# Mutating a minibinder against an Acinetobacter DUF4376 domain-containing protein

Target sequence: MKYFKCENEVYAFELDGSQDHLITEEHVAMTDEDVDRHINPHKYSSDEEKRTFYLASLRPLTRRQFKLTLLENGLLDQIENSISAIEDDQTRARIQIEYTEATEFHRTSDSVAYMCQLLGLTDEQVDQIWEHALTL

Starting minibinder: SEDAFRRPAPFVLKPGETEEQARKRMARLIRAYLRQEANGGKPAPDRPLAVYSSYELAMIKAMLAQ

Backbone model:
Amino acid sequence: MKYFKCENEVYAFELDGSQDHLITEEHVAMTDEDVDRHINPHKYSSDEEKRTFYLASLRPLTRRQFKLTLLENGLLDQIENSISAIEDDQTRARIQIEYTEATEFHRTSDSVAYMCQLLGLTDEQVDQIWEHALTL
Amino acid sequence: SEDAFRRPAPFVLKPGETEEQARKRMARLIRAYLRQEANGGKPAPDRPLAVYSSYELAMIKAMLAQ
Repeated sequence: MKYFKCENEVYAFELDGSQDHLITEEHVAMTDEDVDRHINPHKYSSDEEKRTFYLASLRPLTRRQFKLTLLENGLLDQIENSISAIEDDQTRARIQIEYTEATEFHRTSDSVAYMCQLLGLTDEQVDQIWEHALTL
Repeated sequence: SEDAFRRPAPFVLKPGETEEQARKRMARLIRAYLRQEANGGKPAPDRPLAVYSSYELAMIKAMLAQ
């Protein structure tokens, strides 16, 4: 295939010329690197961009999945006790409401970040727990 | 907002592209993807193959799984 960029989109054309009539003046021929950057942007992204993409791509957990993963990891009593021990009344109430009433839990939300911090989990631990929970 | 299909909406924007422009482009890419699948992954005589980034392909598959 030979590759052209047109209006921020990439198209592949047959090498035999059977489609060359579809190539216009707006089409710009792409180098092998241009094609690789388009197909595999993660090879050319910074670690920060890769992390942002990974976190944004994680699906939310249902309430069922969130509670089940806490149970499987032996964290269910710990999180409930830690929430009850929050000193600030407003923060304690907000986190308790999120824990009890939320129907979806988002990996990047402030409430999930707070609860993971209460549990002393590293980002890597949370990611592994989250990916497994999505299978439940 | 959560009007984007569930992630990875932030990674489908191209430089200088508005969210509305990205949405229209993604709709075209999804239609092209489905047409290409119906044609066995081959280009049509009047249509070249749309080439997807890994980010765009992940988003297309996520939207079709809904």

Every structure and outcome here is a computed prediction, not a laboratory measurement.

## R to K at position 28

The predicted effect of R to K at position 28 is roughly neutral, so the starting sequence remains the working design. Both side chains reach from the binder's second helix to form a salt bridge with the target's E9, which suggests that either positive group will serve.

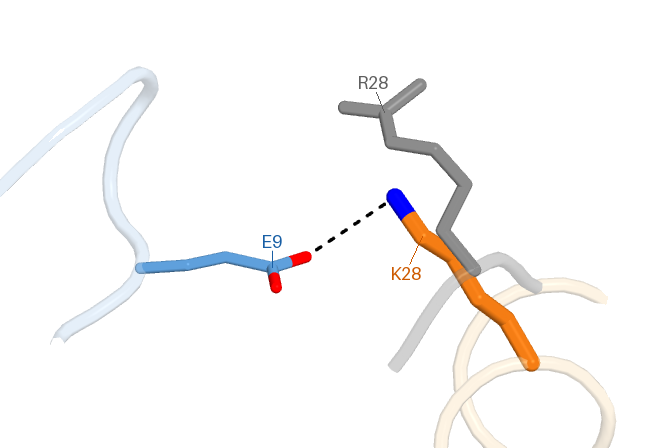
R to K at position 28 beside target E9, with the old side chain gray, the new one orange and the target blue. Only one of the repeated predictions is pictured each time, with dashes for its possible hydrogen bonds; the text follows the consensus of the predictions, so the two can differ.

## Y to F at position 52

Y to F at position 52 gives a better predicted binder and becomes the working design. This loop residue only grazes the target's H38 and I39, with or without its hydroxyl. A less polar side chain may suit the spot, but the contacts don't explain the gain.

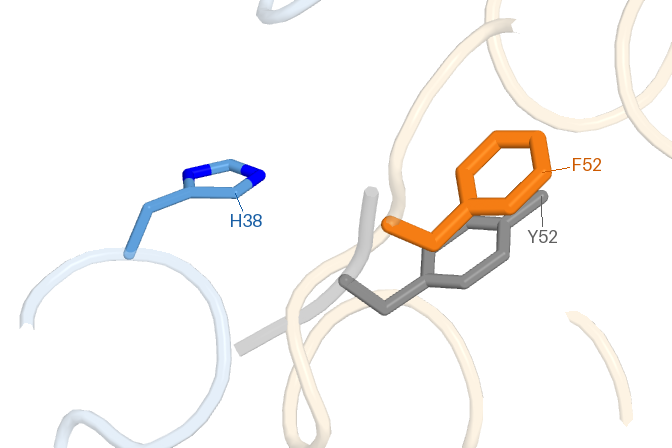
Y to F at position 52, near target H38.

## R to Y at position 47

With R to Y at position 47, the mutant underperforms badly in silico. The backbone of the binder's R47 hydrogen bonds to the target's Q19, whereas tyrosine loses that bond and just brushes Q19 and L22. The ring may disturb how the loop lies, a cost that added packing between binder S53 and target P41 does not offset.

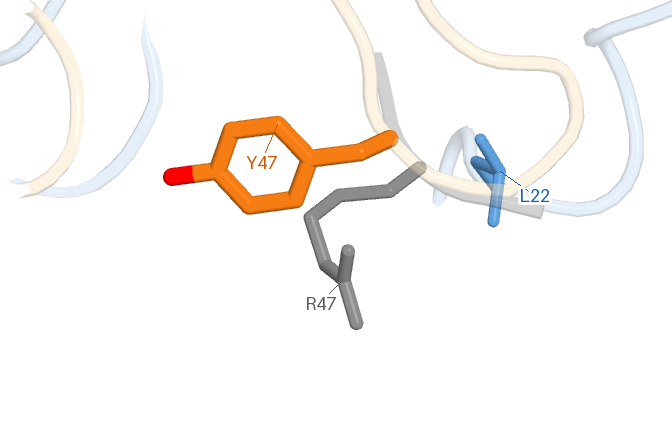
R to Y at position 47, near target L22.

## L to D at position 29

L to D at position 29 makes a far poorer predicted binder. Leucine, on the second helix, sits lightly against the target's E9, and aspartate puts a negative charge beside that acid. Repulsion is a likely reason why the pose shifts and the binder's A50 loses its packing on target Y11.

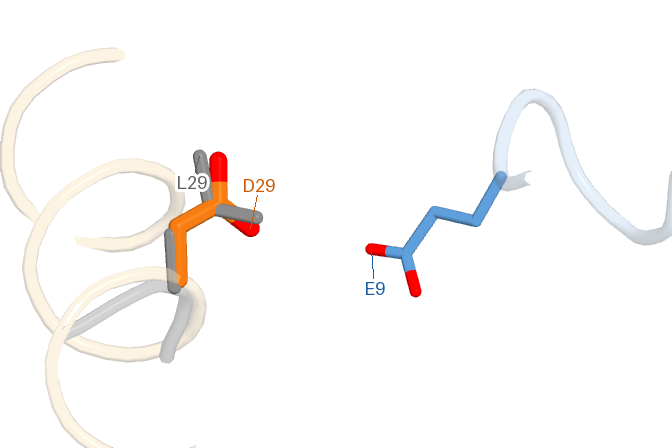
L to D at position 29 near target E9, with the old binder laid onto the new pose.

## P to N at position 48

The predicted effect of P to N at position 48 is strongly negative. Proline rests on the target's Y11 and F13, offering a nonpolar ring to these aromatics while stiffening the binder's loop. Asparagine is polar and more flexible. The mutant cannot be placed reliably on the target, so its contacts are unknown.

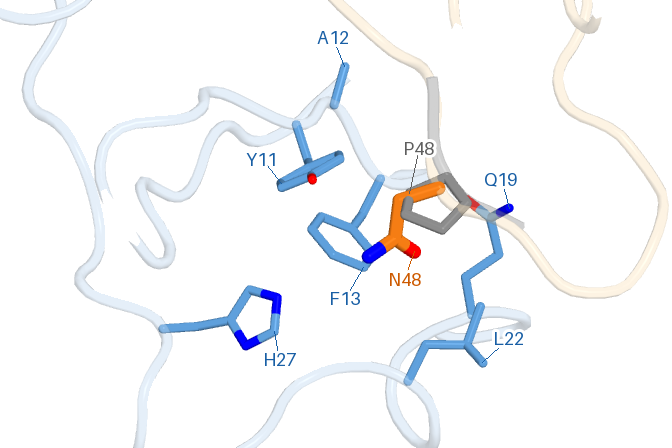
P to N at position 48, laid onto the earlier pose, with target Y11, A12, F13, Q19, L22 and H27.

## L to A at position 49

L to A at position 49 underperforms in silico. The backbone hydrogen bond from this position to the target's A12 survives, and binder S53 gains contact with target P41, but binder A44 loses its bond to target Q19. Leucine's bulk may help hold the surrounding loop in shape.

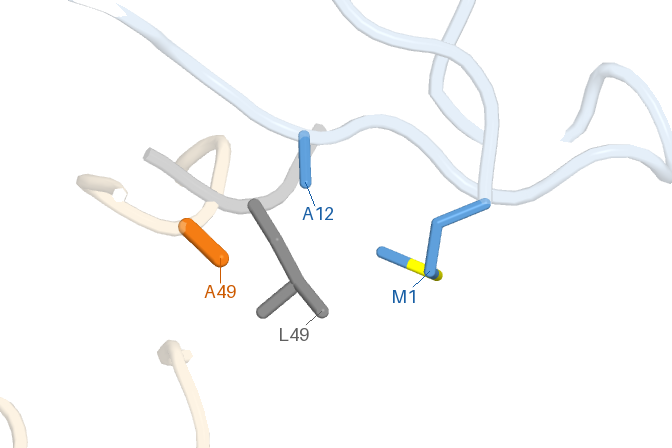
L to A at position 49, with target M1 and A12.

## P to F at position 10

P to F at position 10 performs about as well in silico as the working design and is not kept. Proline, in the first helix, already packs against the target's F53. Phenylalanine also reaches target S57, but the extra contact brings no clear predicted benefit.

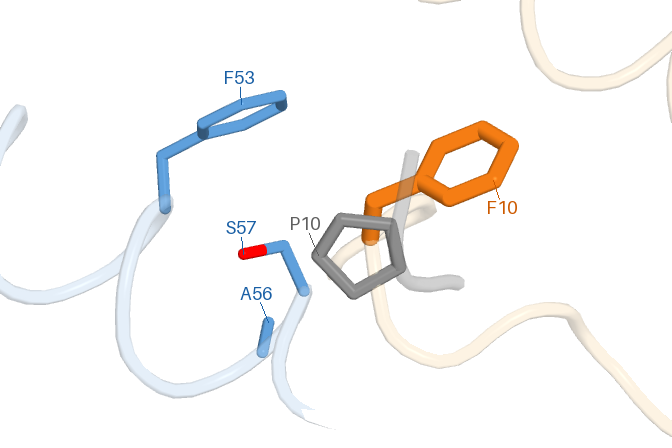
P to F at position 10 with target F53, A56 and S57, the old binder laid onto the new pose.

## V to A at position 51

A much poorer predicted binder results from V to A at position 51. Valine nestles among the target's Y3, V10, Y11, A12 and I39, while its backbone hydrogen bonds to V10 and H38. With alanine, no dependable pose emerges. The branched side chain probably anchors the loop by filling a hydrophobic patch that a lone methyl group cannot.

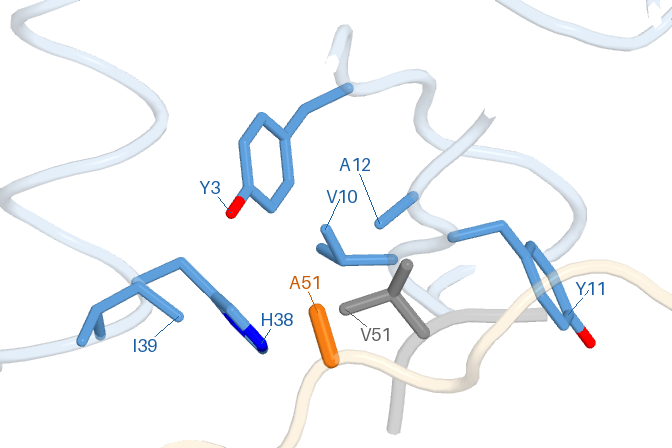
V to A at position 51, among target Y3, V10, Y11, A12, H38 and I39.

## S to N at position 53

For S to N at position 53, the predicted effect is negative. Serine lies against the target's H38, and asparagine extends to I39 and P41, with binder V51 now packing on H38 too. However, the backbone hydrogen bond between binder S54 and target I39 disappears. The larger residue may nudge the start of the third helix out of position.

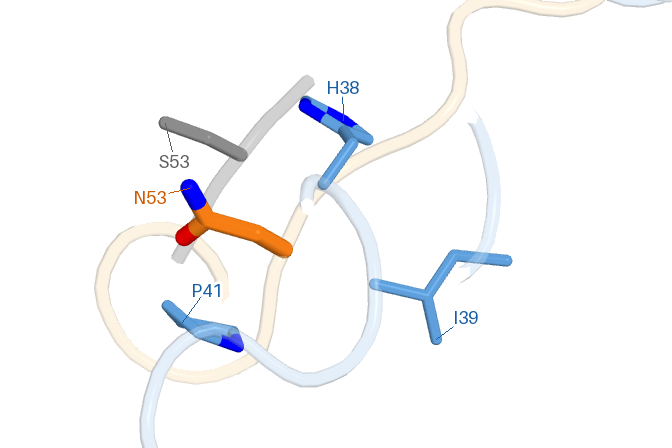
S to N at position 53, with target H38, I39 and P41.

## D to Q at position 46

D to Q at position 46 leaves the prediction essentially unchanged and is set aside. Either loop residue only skims the target's L22, so the negative charge appears dispensable. Binder S53 picks up contact with target P41, to no evident advantage.

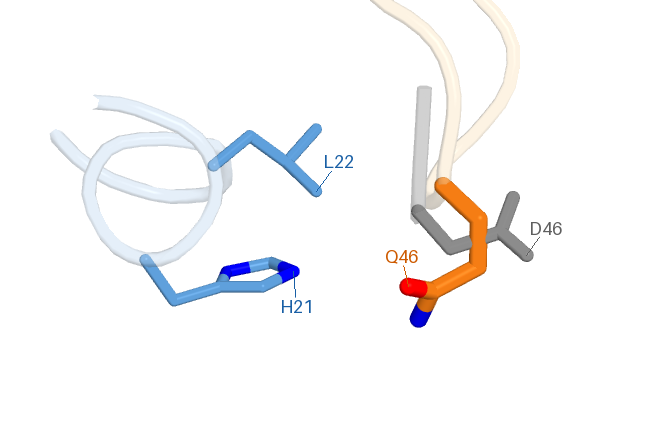
D to Q at position 46, near target H21 and L22.

## P to A at position 48

P to A at position 48 is a poorer predicted binder, though the drop is smaller than with asparagine. Alanine still packs on the target's Y11 and F13, and binder S54 adds a hydrogen bond to the backbone of target I39. Together, the two substitutions suggest that a nonpolar residue preserves the contact, while proline's rigidity or fuller ring adds something more.

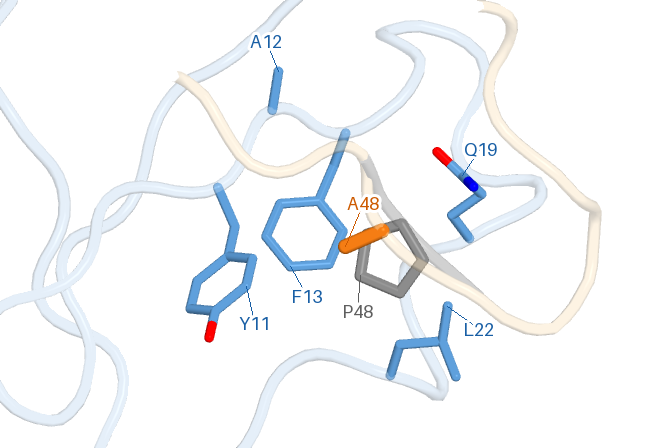
P to A at position 48, with target Y11, A12, F13, Q19 and L22.

## F to I at position 52

The predicted effect of F to I at position 52 is about neutral, and phenylalanine stays. Isoleucine grazes the target's H38 but no longer I39, and the pose shifts. Binder K14, R25 and L49 gain packing on target N8, E9 and A12 respectively, while binder A44 and R47 lose their hydrogen bonds to Q19, and S54 its bond to I39. These changes may cancel out; an aromatic ring does not seem essential here.

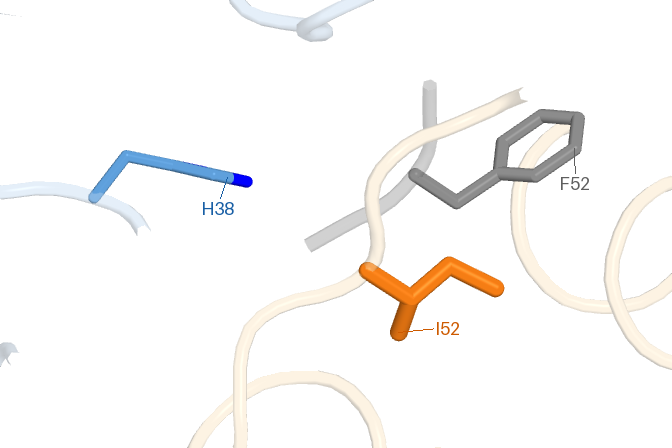
F to I at position 52, near target H38.

## P to R at position 43

The mutant with P to R at position 43 underperforms in silico. Proline packs on the target's E14; arginine forms a salt bridge with it and also touches Q19. Elsewhere, binder A9, S53 and Y55 gain contacts with target S57, P41 and S45 respectively. These gains don't explain the decline, which may reflect lost loop rigidity.

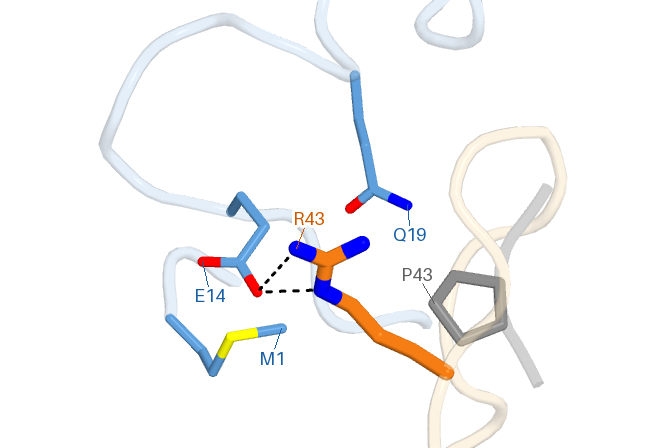
P to R at position 43, with target M1, E14 and Q19.

## S to T at position 54

S to T at position 54 neither outperforms nor underperforms in silico, so serine remains. Threonine keeps the backbone pairing with the target's I39 and adds a side-chain hydrogen bond to that same backbone. Binder S53 gains packing on target I39 and P41, and binder Y55 on target H42. Either small hydroxyl residue seems to fit.

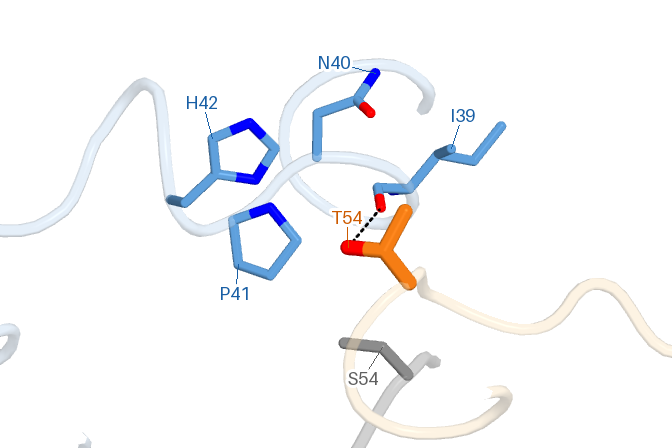
S to T at position 54, with target I39, N40, P41 and H42.

## K to R at position 14

K to R at position 14 is a comparable predicted binder and is not carried forward. Both loop residues hydrogen bond to the backbone of the target's N8, and arginine adds packing on N8 and a salt bridge with E9. Binder S53 and S54 also gain contacts, but the binder's acidic E56 now sits near target E9, perhaps offsetting the benefit.

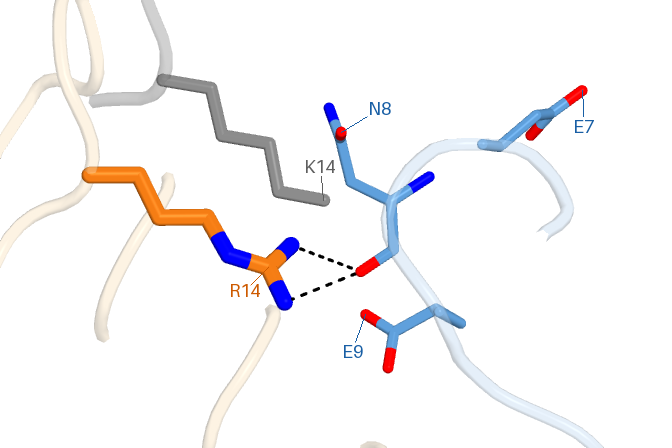
K to R at position 14, with target E7, N8 and E9.

## P to F at position 8

P to F at position 8 outperforms the working design by a wide margin in silico and is kept. Proline makes no consistent contact with the target, whereas phenylalanine lies across its helical residues F53, A56 and S57. The binder's R7 now packs on target A56, and its F11 on target T52 and F53. The new ring probably seats the first helix against this surface, and removing proline may also help that helix form.

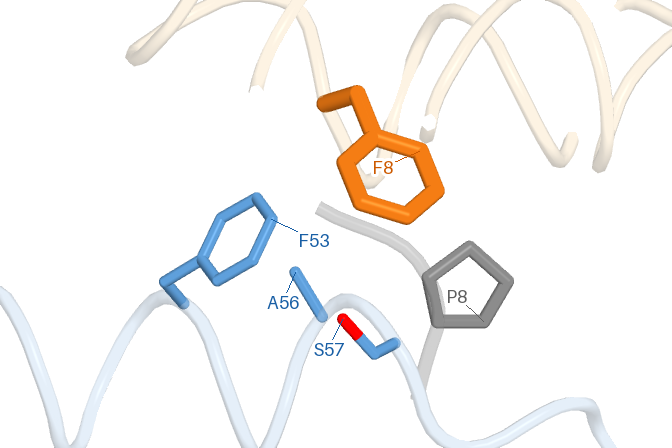
P to F at position 8 with target F53, A56 and S57, the old binder laid onto the new pose.

## The final design

The best design combines Y to F at position 52 with P to F at position 8. It is a far better predicted binder than the start, with a confidently modelled interface.

Final sequence: SEDAFRRFAPFVLKPGETEEQARKRMARLIRAYLRQEANGGKPAPDRPLAVFSSYELAMIKAMLAQ

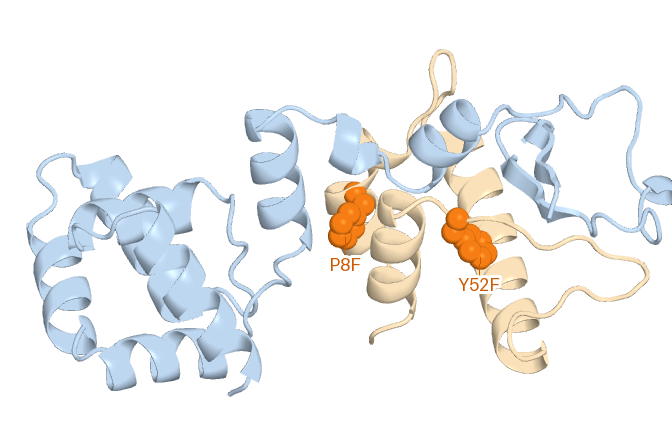
The final complex, target pale blue and binder pale orange, with the mutated side chains as orange spheres.

## What this target wants

The predictions favor a binder loop laid along the target's V10 to F13 strand, with V51 filling the hydrophobic patch, P48 against the aromatics and L49 pairing through its backbone. They also favor keeping P43 and R47 near target E14 and Q19, nonpolar F or I at binder position 52, a small serine at 53, and serine or threonine at 54.

On the first helix, the favored arrangement is an aromatic at position 8, joining F11 against target F53. The same mutation at position 10 adds little. Near target E9, either R or K works at binder positions 14 and 28.

The predictions argue against an acid at position 29, shrinking V51 or L49, and replacing the loop prolines, even when the replacement makes more contacts.